The target is the lactose/cellobiose-specific IIB subunit of a Clostridium phosphotransferase system.

Target sequence: MKIVLVCLNGMSTGDLVNKMNKISIEKNLDLDITGVGYTDIVKEIDGASVILLGPQVKHYIRKVREMAEPKEIPVQIIDHITYGMRNADKVIDLALNIAKK

Starting nanobody: QVQLQESGGGLVQAGGSLRLSCAASGRTFNLRVMGWFRQAPGKEREFVTAIRWKDGSTNYADSVKGRFTISRDNAKNTAYLQMNSLKPEDTAVYYCAGTFTNYFSPRTQYLYWGQGTQVTVSS

In silico complex, binder last:
Amino acid sequence: MKIVLVCLNGMSTGDLVNKMNKISIEKNLDLDITGVGYTDIVKEIDGASVILLGPQVKHYIRKVREMAEPKEIPVQIIDHITYGMRNADKVIDLALNIAKK
Amino acid sequence: QVQLQESGGGLVQAGGSLRLSCAASGRTFNLRVMGWFRQAPGKEREFVTAIRWKDGSTNYADSVKGRFTISRDNAKNTAYLQMNSLKPEDTAVYYCAGTFTNYFSPRTQYLYWGQGTQVTVSS
């Protein structure tokens, strides 16, 4: 299962992506978790099961959904508190609940 | 887990060449970028070069452009650093590193690191 996190300039999601991958390894979830800047979403959209937007890029959600809709990929915003706390467990749970099944 | 192992370091005279290797082993994740950093005595670890695994695009520090070349062998899960025209200021411990983000990340966002290999360039 591939999870793509989107941030504004490619740097704010790295710690969260690292924490999520550590949890995936420890719990044997076999997740492919990556982060990408908004302008480079096309590099990761193929094969994605879910796209999660950081709150700083929330106003791009319509444009992201336009790219994702033809591929039936759900797009959701990570709430500000979960993102700011780097709550990797909650972000994984969000992804698993909404992912393309 | 994932382990990164460098090899190919050594002593070389100024103007010489070395090739470093970084082999990834264990539970290989979908790493997006692999890079090389170096640390000279008394200095902070600094970026040298990185390569995106999927498309092969590269980024180089200005101090090594034209002299160093990063490449990859997908079948061996190995990155290479060809270092030509070596200078004494290239003397450092060289570390390979990997990250899951698909951009050229700051040092602090690389998750996996090798143990380092010493490169010494004598004048």
């Amino acid at each position: 299962m591939k999870i793509v996190l989107v941030c504004l300039n490619g740097m704010s999601t790295g710690d969260l992506v690292n924490k999520m991958n550590k949890i995936s390894i420890e719990k044997n979830l076999d997740l492919d978790i990556t982060g990408v800047g908004y302008t480079d979403i096309v590099k990761e959209i193929d094969g994605a099961s879910v796209i999660l937007l950081g709150p700083q890029v929330k106003h791009y959600i319509r444009k992201v959904r336009e790219m994702a809709e033809p591929k039936e990929i759900p797009v959701q915003i990570i709430d500000h508190i979960t993102y700011g706390m780097r709550n990797a467990d909650k972000v994984i749970d969000l992804a698993l609940n909404i992912a393309k099944k | 887990q994932v382990q990164l192992q460098e090899s190919g370091g050594g002593l070389v005279q100024a103007g010489g060449s070395l090739r470093l290797s970084c082999a990834a082993s264990g539970r290989t994740f979908n790493l997006r970028v692999m890079g090389w950093f170096r640390q000279a005595p008394g200095k902070e670890r600094e970026f040298v070069t990185a390569i995106r695994w999927k498309d092969g695009s590269t980024n180089y520090a200005d101090s090594v452009k034209g002299r160093f070349t990063i490449s990859r062998d997908n079948a061996k899960n190995t990155a290479y650093l060809q270092m030509n025209s070596l200078k004494p200021e290239d003397t450092a411990v060289y570390y390979c590193a990997g990250t899951f983000t698909n951009y050229f990340s700051p040092r602090t966002q690389y998750l996996y690191w090798g143990q380092g290999t010493q490169v010494t360039v004598s004048s």

Every structure and binding change here is computed, not measured.

## N102R

Does the N102R variant bind more tightly than the starting nanobody? Yes, it is predicted to bind far more tightly. In the binder's CDR3 loop, N102 hydrogen-bonds to target E44 and the backbone of G35. Arginine trades these bonds for a salt bridge with E44 and rests against target K43, so the attraction seems to outweigh the nearby like charge.

Binder Y103 also switches its hydrogen bonds from the backbone of target G10 and G14 to D40 and the backbone of G37. This variant becomes the parent sequence, the base for further changes.

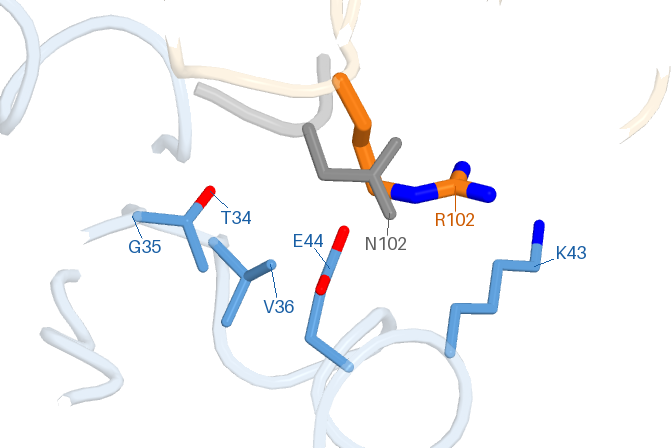
N102R near target K43 and E44, with the old side chain gray, the new one orange and target residues blue. Only one of the repeated predictions is pictured each time, with dashes for its possible hydrogen bonds; a bond that most other predictions lack is treated as absent in the text.

## R32K

How does R32K change binding? It erodes predicted binding. R32, in CDR1, forms salt bridges with target D32 and E44 and lies against T34. Lysine keeps only the bridge to D32, which suggests that its compact charged tip cannot span the site as arginine's broad guanidinium group does. R32 stays.

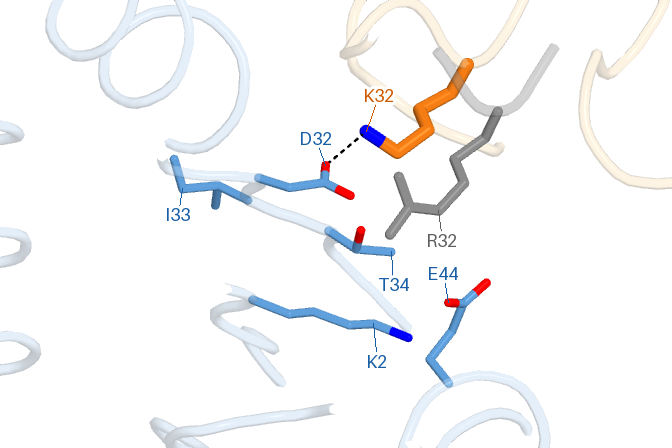
R32K beside target D32, T34 and E44.

## R32Y, Y103T and Q109A

True or false: combining R32Y, Y103T and Q109A strengthens binding? False; predicted binding gets far weaker, and no reliable complex emerges. The changes remove R32's charge, the Y103 ring that meets target G10, V36 and D40, and most of the Q109 side chain. This variant cannot separate their effects, and all are dropped.

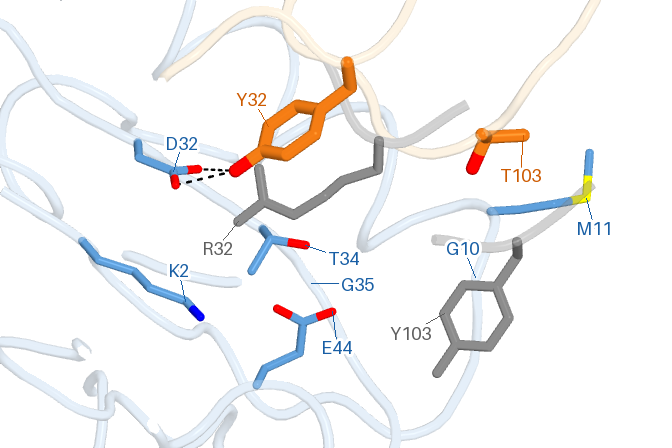
R32Y and Y103T with target G10, D32, T34 and E44.

## P106T

Is P106T a gain-of-affinity change? No, it sharply reduces predicted affinity. P106, in CDR3, sits against target M11, while the threonine variant cannot be placed with confidence. Proline may both supply a nonpolar contact and hold the loop in shape. The parent sequence keeps it.

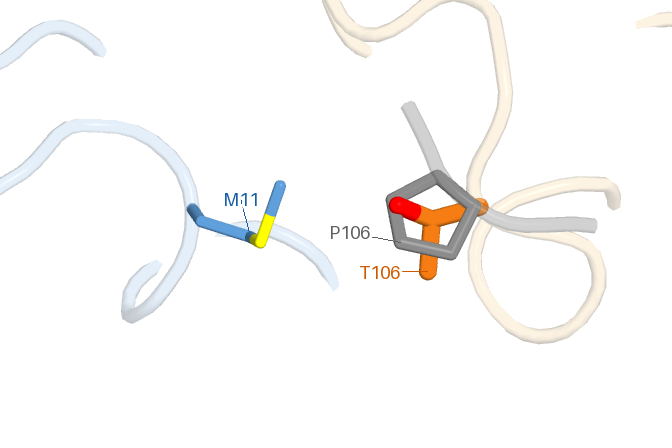
P106T next to target M11.

## F100T

Does F100T bind more tightly than the parent sequence? No, it is expected to bind far less tightly. F100, in CDR3, leans on target N21 and makes a backbone hydrogen bond to T34. With threonine the binding position is uncertain, perhaps because the large ring is needed to seat this stretch of backbone. F100 stays.

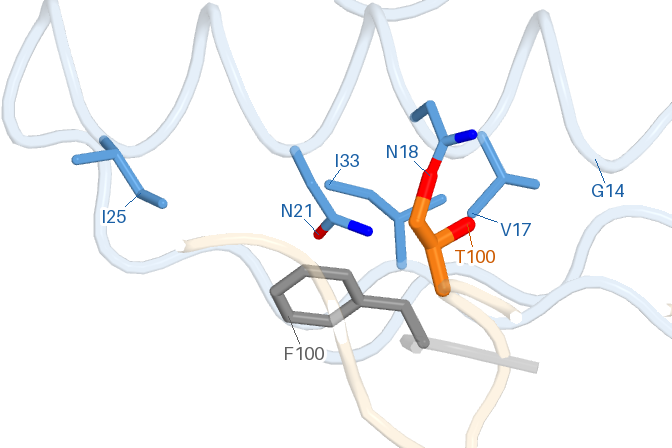
F100T among target V17, N18, N21 and I25.

## W53L, Q109P and L111A

What do W53L, Q109P and L111A together do to binding? They boost it, according to the prediction. P109 keeps glutamine's backbone hydrogen bond to target N18 and adds packing against G14 and D15 in the same helix. A111 touches N18 as leucine did and gains a backbone hydrogen bond to target K22. Position 53, in CDR2, has no lasting contact before or after.

Nearby, binder T99 gains a hydrogen bond to target N18, binder F100 also meets N18, and binder Y112 moves from target I25 to K22. Compact side chains may let CDR3 settle closer to the helix, though no single change can take the credit. All three enter the parent sequence.

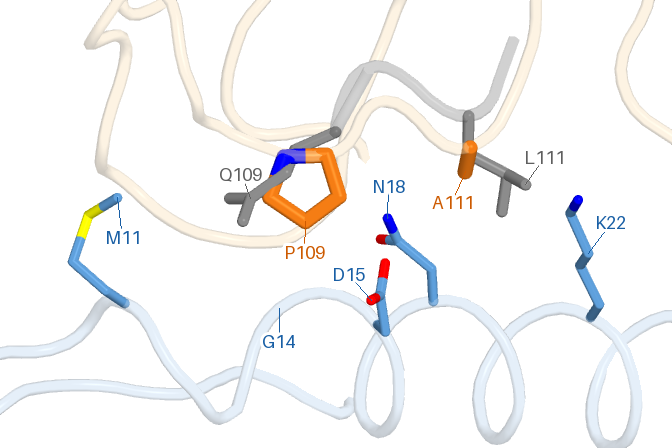
Q109P and L111A with target G14, D15, N18 and K22.

## R32P

Is it true that R32P strengthens binding? No, modelled binding gets much weaker. Proline has no steady contact with the target, so the salt bridges to D32 and E44 vanish. Binder N30 also loses target L31 and D32, and binder F100 loses its bond to target T34. New contacts along the helix apparently cannot compensate, and the change is discarded.

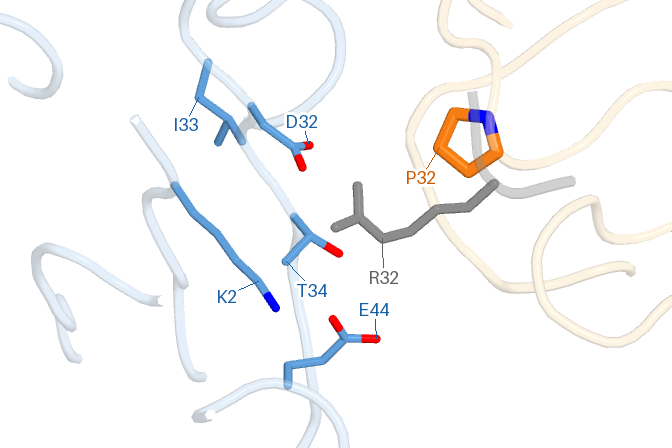
R32P near target D32, T34 and E44.

## R32Y

Does R32Y alone bring a gain in affinity? No, computed affinity falls steeply, with no dependable pose. Tyrosine is large and can hydrogen-bond, but it cannot form arginine's salt bridges to target D32 and E44. Bulk seems to be no substitute for charge, and R32 remains.

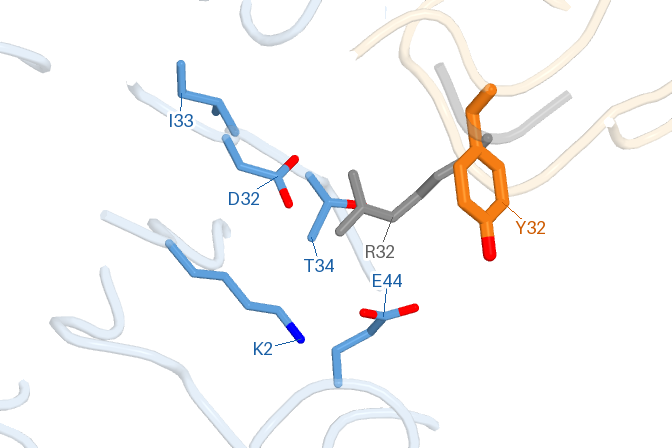
R32Y alongside target K2, D32 and E44.

## R32N, F100Y and R102E

Does a variant with R32N, F100Y and R102E grip more tightly than the parent sequence? No, its predicted grip is far looser and its placement unresolved. Both arginines that pair with target E44 are gone, and the new glutamate could repel that residue. The effect of adding a hydroxyl to binder F100 cannot be untangled from these losses. None of the changes is kept.

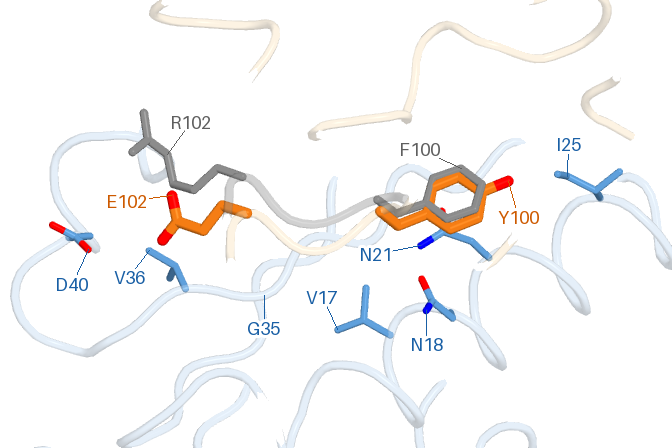
F100Y and R102E with target N18, N21, V36 and D40.

## T99E

How does T99E affect binding? It badly erodes predicted binding. T99, in CDR3, hydrogen-bonds to target N18, and a longer, charged side chain may not fit so close to the helix. The variant gives no trustworthy structure to check that idea against. T99 stays.

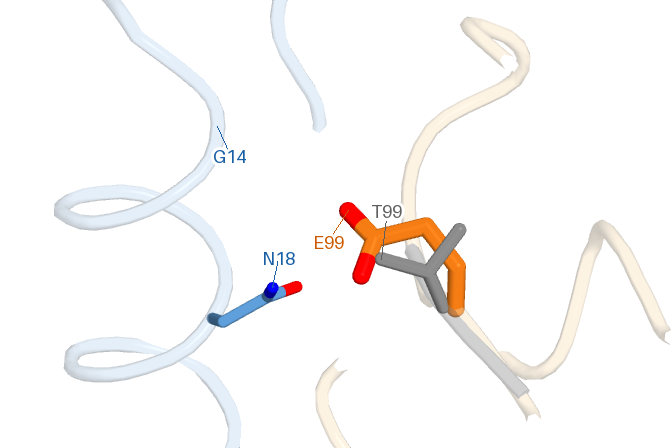
T99E near target G14 and N18, with the variant laid onto the parent's pose.

## R107Y

True or false: R107Y strengthens binding? False; predicted binding is essentially unchanged. Arginine and tyrosine both merely graze target M11, so this CDR3 position probably contributes little. The parent sequence keeps R107.

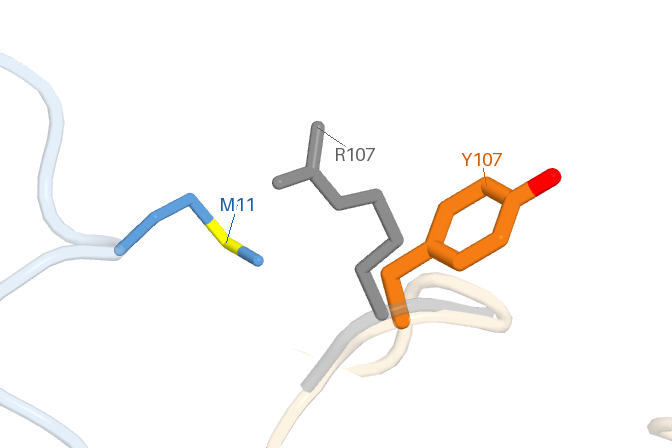
R107Y beside target M11.

## R102P, S105G and A111L

Do R102P, S105G and A111L add up to a gain in affinity? No, predicted affinity drops a long way. P102 touches target V36 but loses the salt bridge to E44. G105 gives up serine's faint contact with target M11, and L111 loses the backbone bond to target K22. The bond from binder T99 to target N18 goes too. Undoing earlier gains plausibly explains the result, and the set is dropped.

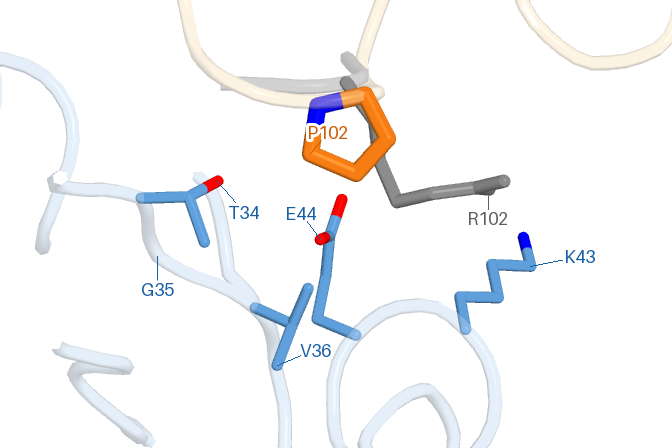
R102P with target V36, K43 and E44.

## T101F, Y103K and A111D

Does the variant with T101F, Y103K and A111D bind more tightly than the parent sequence? No, far less tightly in the prediction, which finds no convincing pose. It puts a bulky ring where T101 meets target V17, removes the ring lying on target V36 and D40, and adds a charge beside target N18. Any of these could be responsible, and none is carried forward.

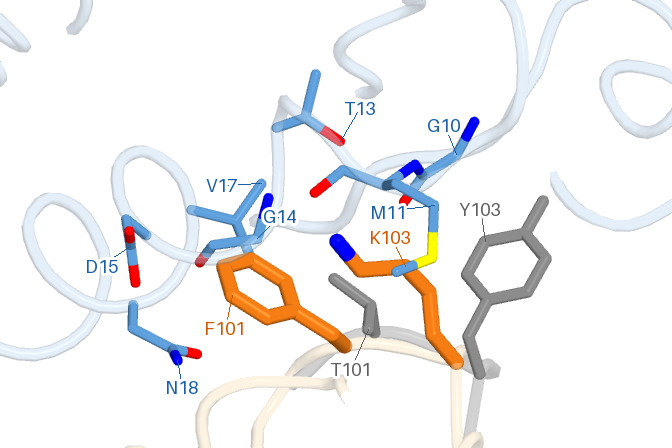
Y103K and T101F near target G10, G14 and V17, with the variant laid onto the parent's pose.

## S105D

What does S105D do to binding? It boosts predicted binding. S105, in CDR3, only brushes target M11, and aspartate makes no persistent contact, so the contacts do not explain the gain. D105 joins the parent sequence.

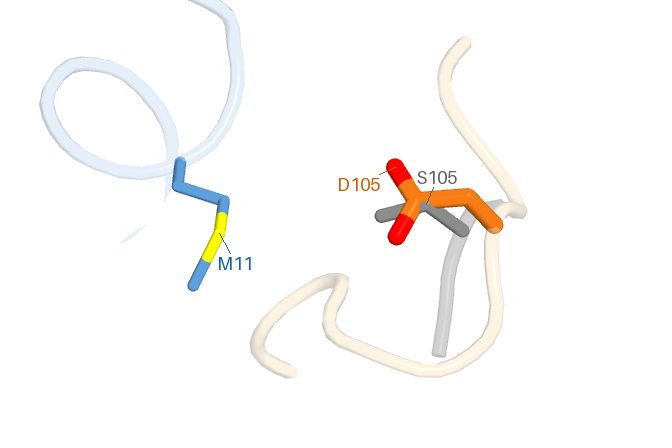
S105D near target M11.

## R102S, Y103A and F104A

Is it true that R102S, Y103A and F104A strengthen binding? No, computed binding becomes far weaker. S102 hydrogen-bonds to target G35 and E44 much as the original asparagine did, but lacks arginine's salt bridge. A103 loses tyrosine's hold on target V36, G37 and D40, while position 104 has no stable contact either way. A new bridge from binder R52 to target E44 does not appear to make up the difference, so the parent sequence stands.

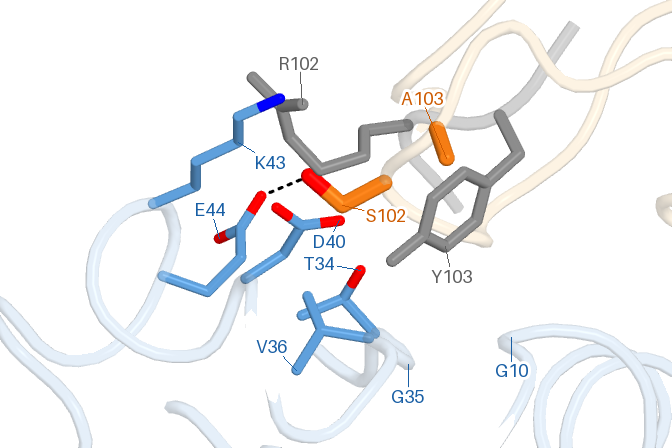
R102S and Y103A with target G35, V36, D40 and E44.

## Y103K

Is Y103K alone a gain-of-affinity change? No, it greatly reduces predicted affinity. Lysine might seem a natural partner for target D40, but it instead bonds to the backbone of target N9 and touches G10. Tyrosine probably suits this site because it combines packing on V36 and D40 with hydrogen bonds to G37 and D40. Y103 stays.

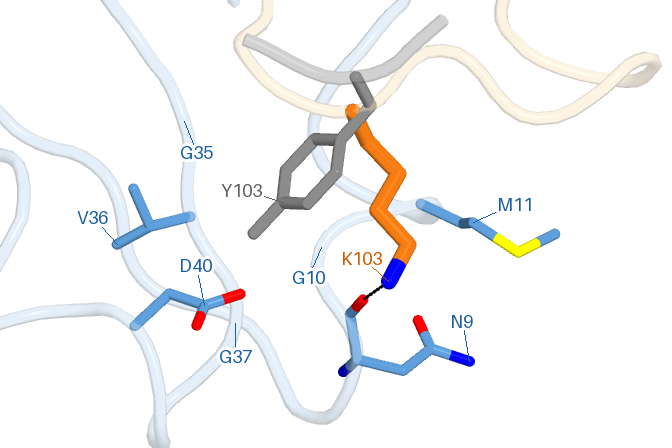
Y103K among target N9, G10, V36, G37 and D40.

## What this target wants

The best design carries W53L, N102R, S105D, Q109P and L111A, and is predicted to bind far better than the starting nanobody.

Final sequence: QVQLQESGGGLVQAGGSLRLSCAASGRTFNLRVMGWFRQAPGKEREFVTAIRLKDGSTNYADSVKGRFTISRDNAKNTAYLQMNSLKPEDTAVYYCAGTFTRYFDPRTPYAYWGQGTQVTVSS

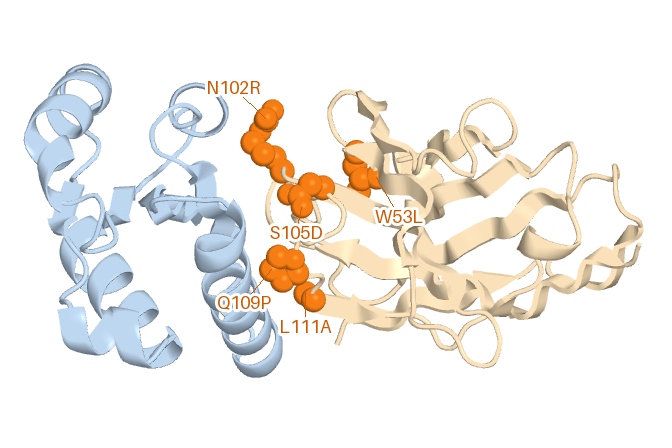
The whole final complex, with the target pale blue, the binder pale orange and the changed side chains as orange spheres.

The predictions favor arginine at binder positions 32 and 102, facing the acidic patch of target D32 and E44. Even lysine falls short at 32. They also favor tyrosine at 103, packing and hydrogen-bonding around target V36, G37 and D40.

Along the target helix that carries N18 and K22, the favored binder has a small polar T99, an aromatic F100 and a compact P109 and A111, though those last two were gained only together with W53L. Proline at 106 is favored against target M11. Aspartate helps at 105 for reasons that remain unclear, and 107 accepts arginine or tyrosine.

The predictions argue against giving up either key arginine, replacing the rings at 100 or 103 with small or charged side chains, putting glutamate at 99, or trading P106 for threonine.